User: The target is a mycobacterial MftR C-terminal domain-containing protein, and the binder is an antibody Fv, numbered sequentially along each chain.

Target: MDSTFRFLGADAAELLDEFLGRRHPDLRERVRRSGTVPASDAELIMVALSEELTNNLDEDWEPAGYGRTVSAVMAAFNRTRIAEWP

Starting design: VH: EVQLQQSGAELVKPGASVKLSCTASGFTSKGKLMHWVKQRPEQGLEWIGRIDPSSGSTKYDPKFQGKATITADTSSNAAYLQLSSLTSEDTAVYFCARLLPDDDYWGQGTLVTVSS VL: DIVLTQSPASLAVSLGQRATISCRASESVSYSLINLLHWYQQKPGQPPKLLIYRASTLASGIPTRFSGSGSRTDFTLTINPVEADDVATYYCQQVRGGLRAFGGGTKLEIK

This is the structural model for those sequences.
């Protein structure tokens, strides 16, 4: 998997990079240093995005505000993850 | 502590309508949505629907579409459940509730009895 | 439309033993790896009370002898050890698209 996340498009890639730098700096540095994302780190990124989404749901348990953005990034990331490691 | 005070028991005839009330009182609640839940005698719980009082936005279980109408009045801190075309199947206790993990509050329930 | 099937419909458990209650969904209740399934307790003559939300997170003030597990379609509520105060009916609840549905309930008795 491409460690720059360009497959997400520019805006989503930037958001994912900023999110990892803020919440998971050791994971971000590991991925950048290796130049590729192994399946195990892609799984950790999915768990991290899920945790962020959990904190951004409304009373109907639907994504709200920033949570809608996180949900969209997570869905796009997961499509590539599933395609790469079925 | 938040209290949800529900209106008193109702005895109504088949084919009639009834409107139940639920009034919130006490300290500030974190949640906005008011839910309604039905429980027939010796039966399980059925979620009817909920309202966002600030927008009037509602969601219903498909089984209650056309049967139940949920409304709210923010000036009185009240939500209402109207049941139409009553049958014996509508004989139940009706609860209002806040259903947020930090804001789990239930009224004591209102018994509606549909009898000829 | 997700159908929730609880089993058993009733059980009797000795004080101090483990009770296990199952909730099975006809479709996954997971949303982006979040299991939108909750557990409620209803004691006789009382309104329901939240025990566990998102499958495994204890609600505030709930004793640690209550626990939840499972994912996607298969969920379990465990009470260990069972105490006399646990005589109640237990309901799972799923949330999907802002709509909620309860399971049929499991009645717990002390034998």
């Amino acid at each position: 998997m491409d460690s720059t996340f360009r497959f997400l498009g520019a805006d989503a890639a930037e958001l994912l990079d900023e999110f990892l730098g803020r919440r998971h700096p050791d994971l971000r540095e590991r991925v950048r240093r290796s130049g590729t994302v192994p399946a195990s780190d892609a799984e950790l990124i999915m768990v991290a995005l899920s945790e962020e989404l959990t904190n951004n749901l409304d009373e109907d348990w639907e994504p709200a505000g920033y949570g809608r953005t996180v949900s969209a990034v997570m869905a796009a990331f997961n499509r590539t993850r599933i395609a790469e490691w079925p | 502590e938040v209290q949800l005070q529900q209106s008193g028991a109702e005895l109504v005839k088949p084919g009639a309508s009834v409107k139940l009330s639920c009034t919130a009182s006490g300290f500030t609640s974190k949640g906005k949505l008011m839910h309604w839940v039905k429980q027939r005698p010796e039966q399980g719980l059925e979620w009817i629907g909920r309202i966002d009082p600030s927008s009037g936005s509602t969601k219903y279980d498909p089984k209650f579409q056309g049967k139940a109408t949920i409304t709210a009045d923010t000036s009185s801190n009240a939500a209402y459940l109207q049941l139409s075309s009553l049958t014996s199947e509508d004989t139940a206790v009706y609860f209002c509730a806040r259903l947020l993990p930090d804001d789990d509050y239930w009224g004591q329930g209102t018994l509606v009895t549909v009898s000829s | 439309d997700i159908v929730l099937t609880q089993s058993p419909a009733s059980l009797a458990v000795s004080l101090g033993q483990r009770a296990t209650i199952s909730c099975r969904a006809s479709e996954s209740v997971s949303y982006s790896l979040i299991n939108l399934l909750h557990w409620y307790q209803q004691k006789p003559g009382q309104p329901p009370k939240l025990l566990i939300y998102r499958a495994s997170t204890l609600a505030s003030g709930i004793p640690t002898r209550f626990s939840g597990s499972g994912s996607r379609t298969d969920f379990t509520l465990t009470i260990n050890p069972v105490e006399a105060d646990d005589v109640a009916t237990y309901y799972c609840q799923q949330v999907r698209g802002g709509l909620r549905a309860f399971g049929g309930g499991t009645k717990l008795e002390i034998k």

How does the design sit?

Model: It covers a target loop and the neighbouring helices. In that loop, E59 hydrogen-bonds to VL R100 and the backbone of VH K32 and L33, while D60 forms salt bridges with VH R50 and K59. Target W61 lies among VH P101 and VL L36, H38, R54 and V95. VL residues 31 to 34, in CDR-L1, rest on the helices.

All structures and outcomes here come from computer prediction, with nothing measured. Each trial is compared with the baseline, the best design so far.

User: What happens to binding when the binder carries VL R100Q?

Model: Binding probably deteriorates sharply. In CDR-L3, R100 hydrogen-bonds to the backbone of target E59. With glutamine, no reliable pose emerges, so new contacts cannot be described. Arginine's reach and positive charge plausibly both matter beside this acidic loop.

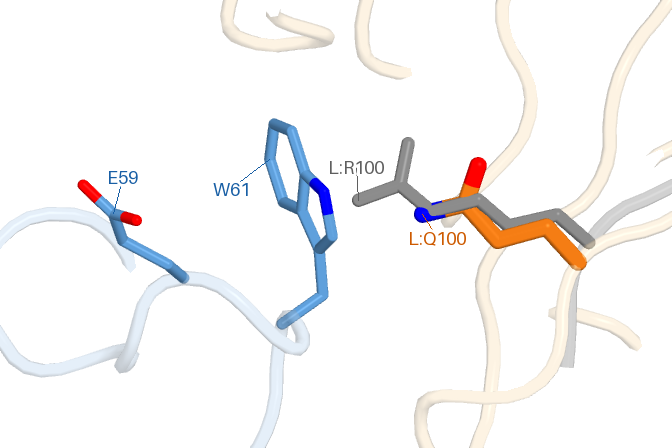
VL R100Q near target E59 and W61, with the old side chain gray, the new one orange and target residues blue. In every panel, a dashed line is a polar contact in that particular model; a bond that most other predictions lack is treated as absent in the text.

User: Does VL L36V retain, exceed or fall short of the baseline's binding?

Model: It is predicted to fall short. Both residues touch target W61, but with valine, nearby VL Y31 loses its contacts with target L53 and S71, and VL S32 loses its bond to target S50. The shorter side chain may alter how CDR-L1 sits.

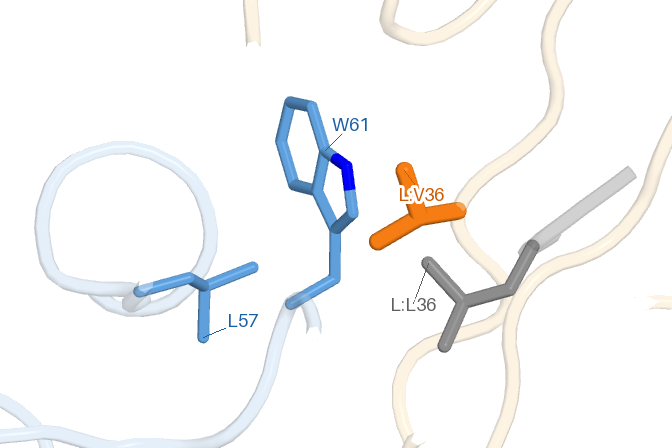
VL L36V with target L57 and W61.

User: True or false: VH K59T changes binding very little.

Model: False; predicted binding deteriorates. K59, in CDR-H2, forms a salt bridge with target D60, whereas threonine makes no lasting target contact. Being short and neutral, it apparently cannot replace that charge pair.

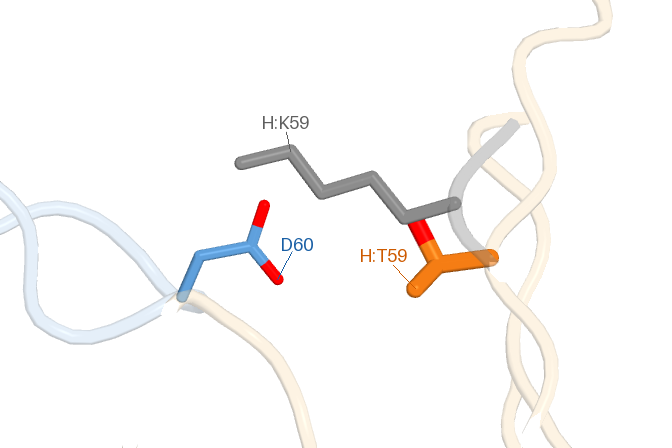
VH K59T with target D60.

User: How does binding respond to VL R54N?

Model: It probably weakens greatly. R54, in CDR-L2, lies against target T54 and W61, and the asparagine variant has no dependable pose. Arginine offers a long chain and a flat end to pack with, which asparagine is likely too short to match.

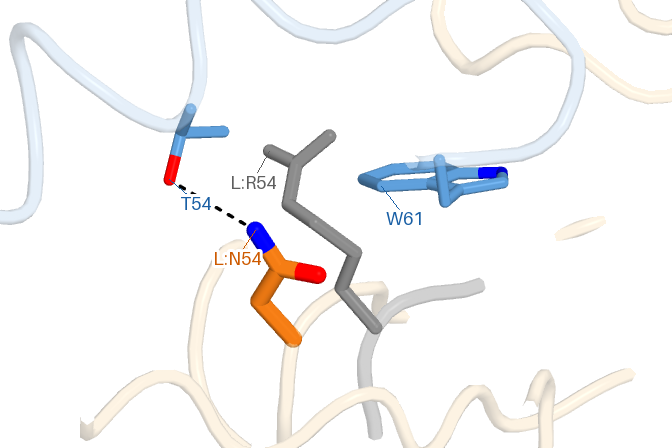
VL R54N with target T54 and W61.

User: Determine whether VL I34R matches, beats or trails the baseline.

Model: It trails in the prediction. I34 nestles against target L53 and T54, while arginine finds no stable contact. VL Y31 trades target L53 and P63 for M74, and VH L100 leaves target E59. A long, charged residue seems to suit this largely nonpolar spot poorly.

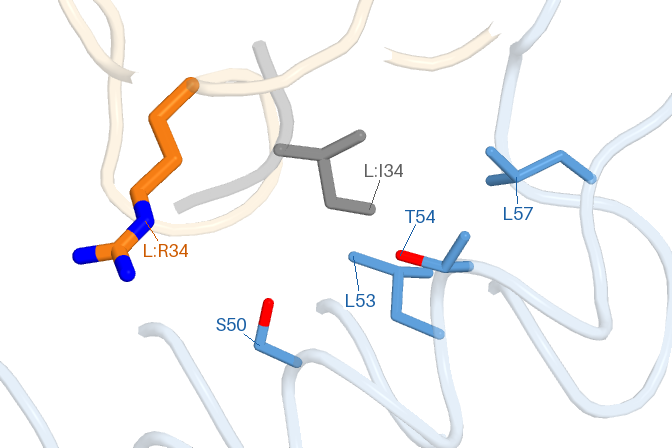
VL I34R with target S50, L53, T54 and L57.

User: True or false: VL Y31F makes little difference to binding.

Model: False; predicted binding improves, and this becomes the baseline. Phenylalanine keeps tyrosine's packing against target L53 and P63 but gives up the hydrogen bond to S71. A buried hydroxyl must shed its water, so perhaps that bond does not repay the cost.

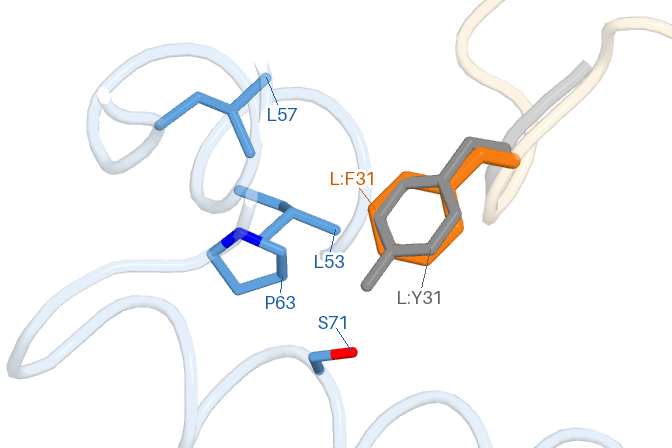
VL Y31F with target L53, L57, P63 and S71.

User: What does VH G31Y do to binding?

Model: Binding probably deteriorates. Glycine at this CDR-H1 position only grazes target E59, and tyrosine does no more. The contacts leave the loss unexplained, though the loop may need glycine's backbone freedom.

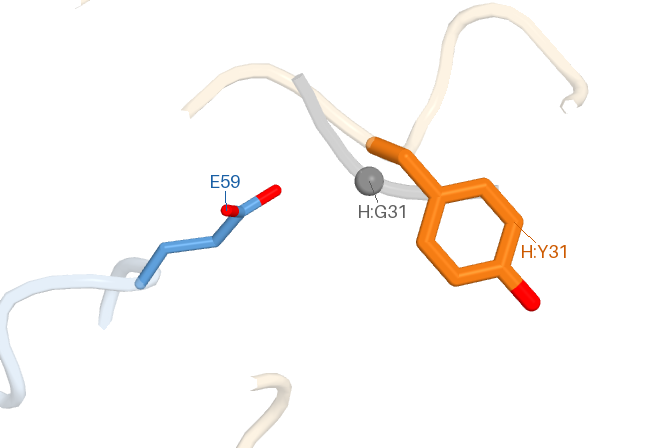
VH G31Y with target E59.

User: Does VL S32L retain, exceed or fall short of the baseline's binding?

Model: It is expected to retain it, so the baseline stays. Serine touches target M74 and bonds through its backbone to S50. Leucine keeps both and also reaches target L53, S71 and A75. There is evidently room here, but added nonpolar contact brings no clear gain.

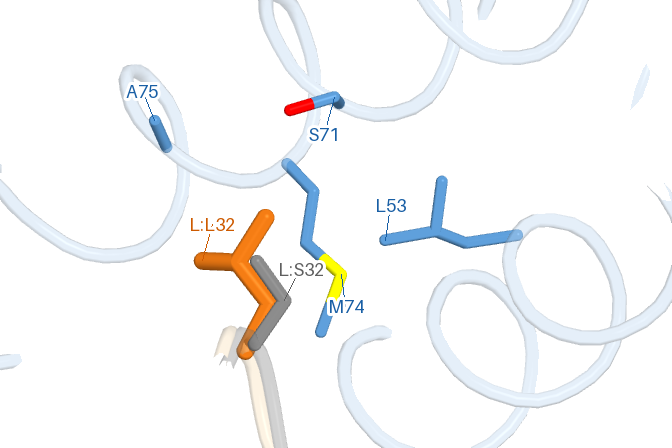
VL S32L with target L53, S71, M74 and A75.

User: True or false: VH R50G leaves binding nearly unchanged.

Model: False; predicted binding falls steeply. R50, in CDR-H2, forms a salt bridge with target D60, and with glycine the complex cannot be placed with confidence. Together with VH K59T, this suggests that D60 wants both positive partners, although glycine may also loosen the binder locally.

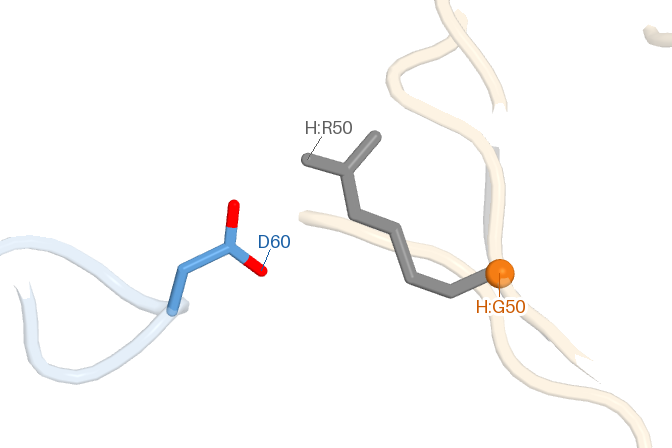
VH R50G, laid onto the earlier design's pose, with target D60.

User: What happens to binding with VH L33K?

Model: It probably weakens. Leucine, in CDR-H1, rests against target E59. Lysine keeps the backbone bond to E59 but shifts its side chain to target D60, forming a salt bridge, while VH K59 loses its own. The new charge seems merely to displace an existing partner, at the cost of the E59 packing.

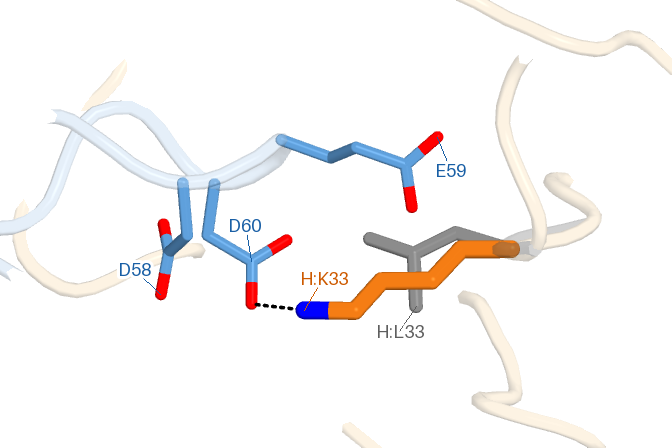
VH L33K with target D58, E59 and D60.

User: Does VH L33A match, beat or trail the baseline?

Model: It is predicted to trail. Alanine also keeps the backbone bond to target E59 without packing against it. Hydrogen bonds from VL H38 to target W61 and from VL R100 to the E59 backbone disappear too. Both changes at this position suggest that leucine's nonpolar bulk helps seat the target loop.

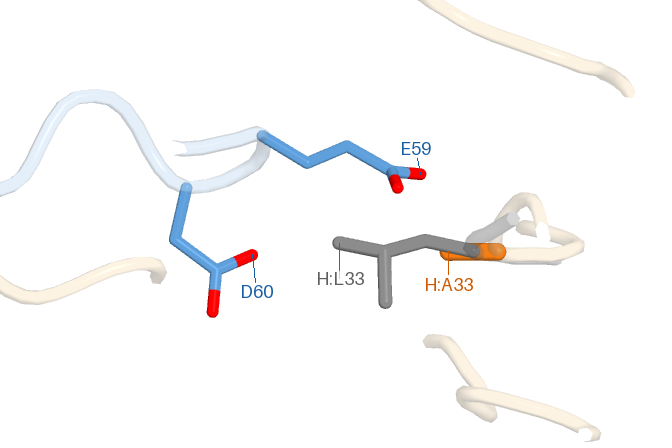
VH L33A with target E59 and D60.

User: True or false: VL L33Y changes binding very little.

Model: True, by the prediction, and the baseline keeps leucine. L33 lies on target M46, S50 and M74. Tyrosine keeps both methionines, drops the S50 contact, touches E43 and hydrogen-bonds to E43 and R81. Those bonds may add little because water competes for the same charged groups.

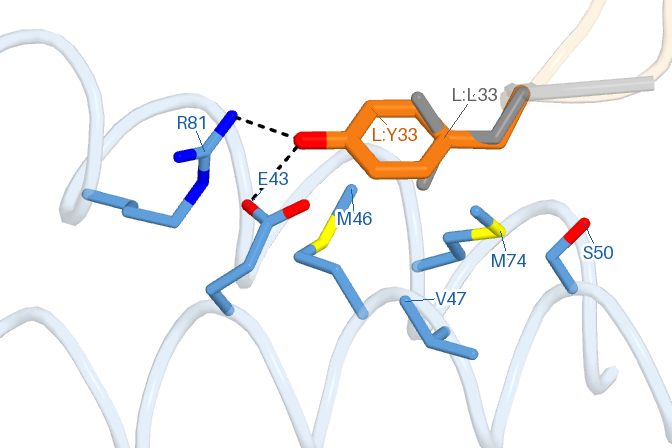
VL L33Y with target E43, M46, V47, S50, M74 and R81.

User: How does VL R54S affect binding?

Model: Binding probably deteriorates. Where arginine packs against target T54 and W61, serine only brushes W61. Both short replacements tried here lose ground, which points to a need for reach. Why asparagine fares worse than serine is unclear.

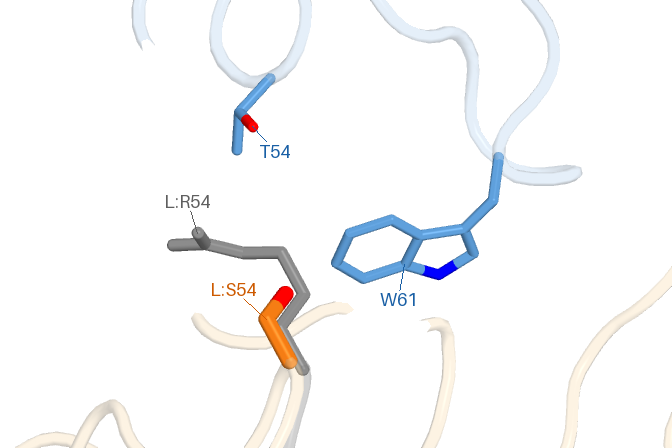
VL R54S with target T54 and W61.

User: Determine whether VL G98P retains, exceeds or falls short of the baseline's binding.

Model: It is predicted to fall far short. G98, in CDR-L3, hydrogen-bonds through its backbone to target E62, and the proline variant yields no trustworthy pose. Proline has no backbone NH and restricts the chain's shape, either of which could disrupt this turn.

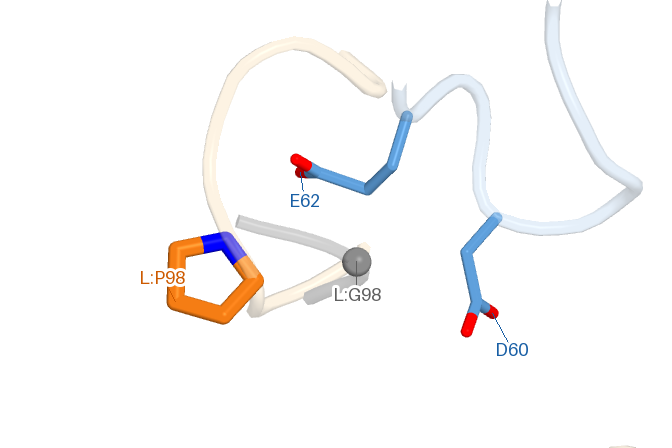
VL G98P, laid onto the earlier design's pose, with target D60 and E62.

User: True or false: VL L36G has little effect on binding.

Model: False; predicted binding drops heavily. Glycine loses leucine's contact with target W61, and VL H38 loses its hydrogen bond to that residue. VL I34 shifts from target T54 to W61, and VL G98 gains a backbone bond to target D60, without making up the loss. From leucine to valine to glycine, less side chain appears to mean less support for W61.

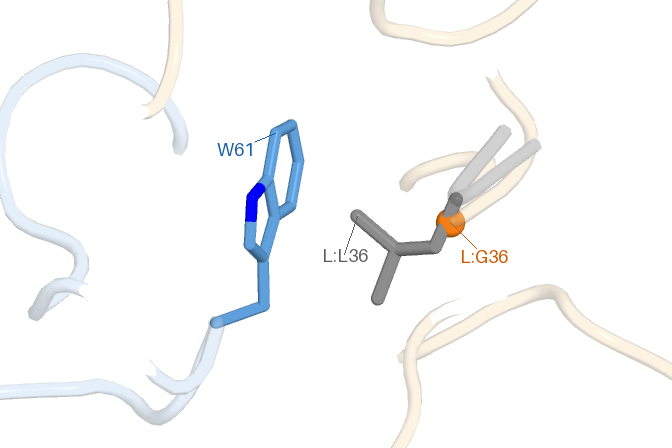
VL L36G with target W61.

User: What happens to binding when the binder carries VL S32Q?

Model: Binding probably improves, and the change joins VL Y31F in the baseline. Glutamine keeps serine's contacts with target S50 and M74, packs against L53 and S71, and hydrogen-bonds to both the side chain and backbone of S71. Leucine fills similar space without a gain, so the amide's bonds are the likely advantage.

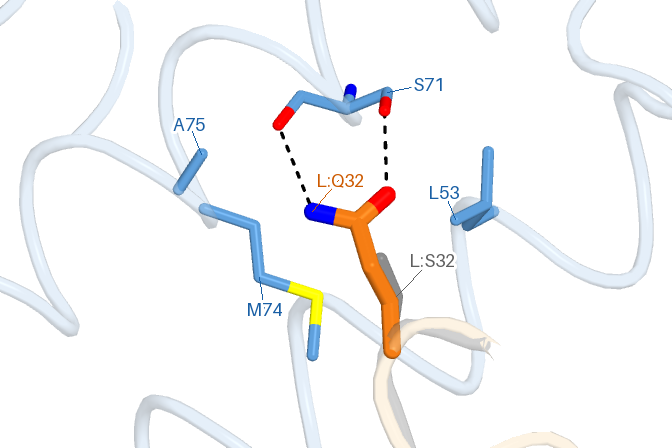
VL S32Q with target L53, S71, M74 and A75.

User: Does VL V95M match, beat or trail the baseline?

Model: It trails in the prediction. Methionine, like valine, touches target W61 from CDR-L3, but VH L100 loses its contact with target E59. The longer side chain may crowd the pocket and nudge the target loop.

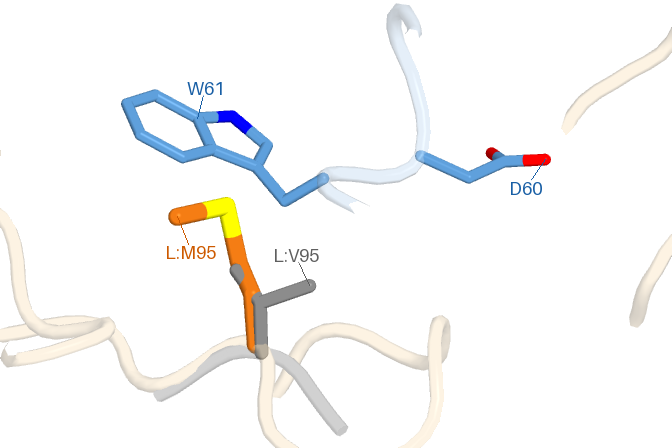
VL V95M with target D60 and W61.

User: True or false: VL S30T changes binding very little.

Model: False; predicted binding improves, and this becomes the baseline. Neither residue holds a steady target contact, so the interface offers no direct explanation. Threonine's branched side chain might stabilize the shape of CDR-L1.

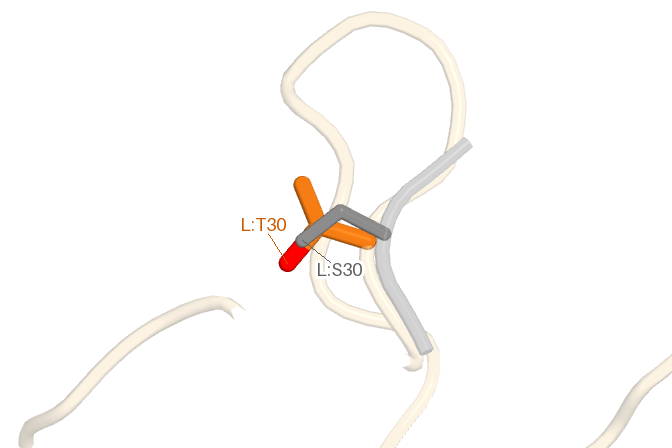
VL S30T, with no target residue close enough to be drawn.

User: Which design comes out best overall?

Model: The one carrying VL S30T, Y31F and S32Q, all in CDR-L1. Its interface is modelled with confidence, and it is predicted to bind far better than the start.

Final design: VH: EVQLQQSGAELVKPGASVKLSCTASGFTSKGKLMHWVKQRPEQGLEWIGRIDPSSGSTKYDPKFQGKATITADTSSNAAYLQLSSLTSEDTAVYFCARLLPDDDYWGQGTLVTVSS VL: DIVLTQSPASLAVSLGQRATISCRASESVTFQLINLLHWYQQKPGQPPKLLIYRASTLASGIPTRFSGSGSRTDFTLTINPVEADDVATYYCQQVRGGLRAFGGGTKLEIK

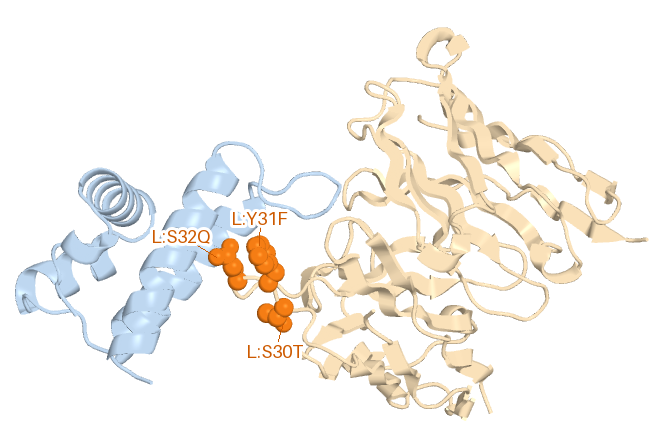
The whole final complex, with the target pale blue, the binder pale orange and side chains that differ from the start as orange spheres.

User: What does this target want from a binder?

Model: The predictions favor a close grip on the target's acidic loop. Target D60 wants long, positive side chains at VH R50 and K59, and E59 wants nonpolar packing from VH L33 and a backbone hydrogen bond from VL R100. Target W61 favors a snug pocket, with leucine at VL 36, compact valine at VL 95 and arginine's reach at VL 54.

On the helices, they favor nonpolar VL F31 by target P63 and VL I34 by L53 and T54, with VL Q32 offering an amide to S71. VL 33 accepts leucine or tyrosine over target M46 and M74, and threonine is preferred at VL 30 for reasons the contacts don't reveal.

They argue against removing those positive charges, shrinking or overfilling the W61 pocket, adding charge at VH 33 or VL 34, and replacing the glycines at VH 31 and VL 98 with bulky or rigid residues. Extra contacts alone do not ensure better predicted binding.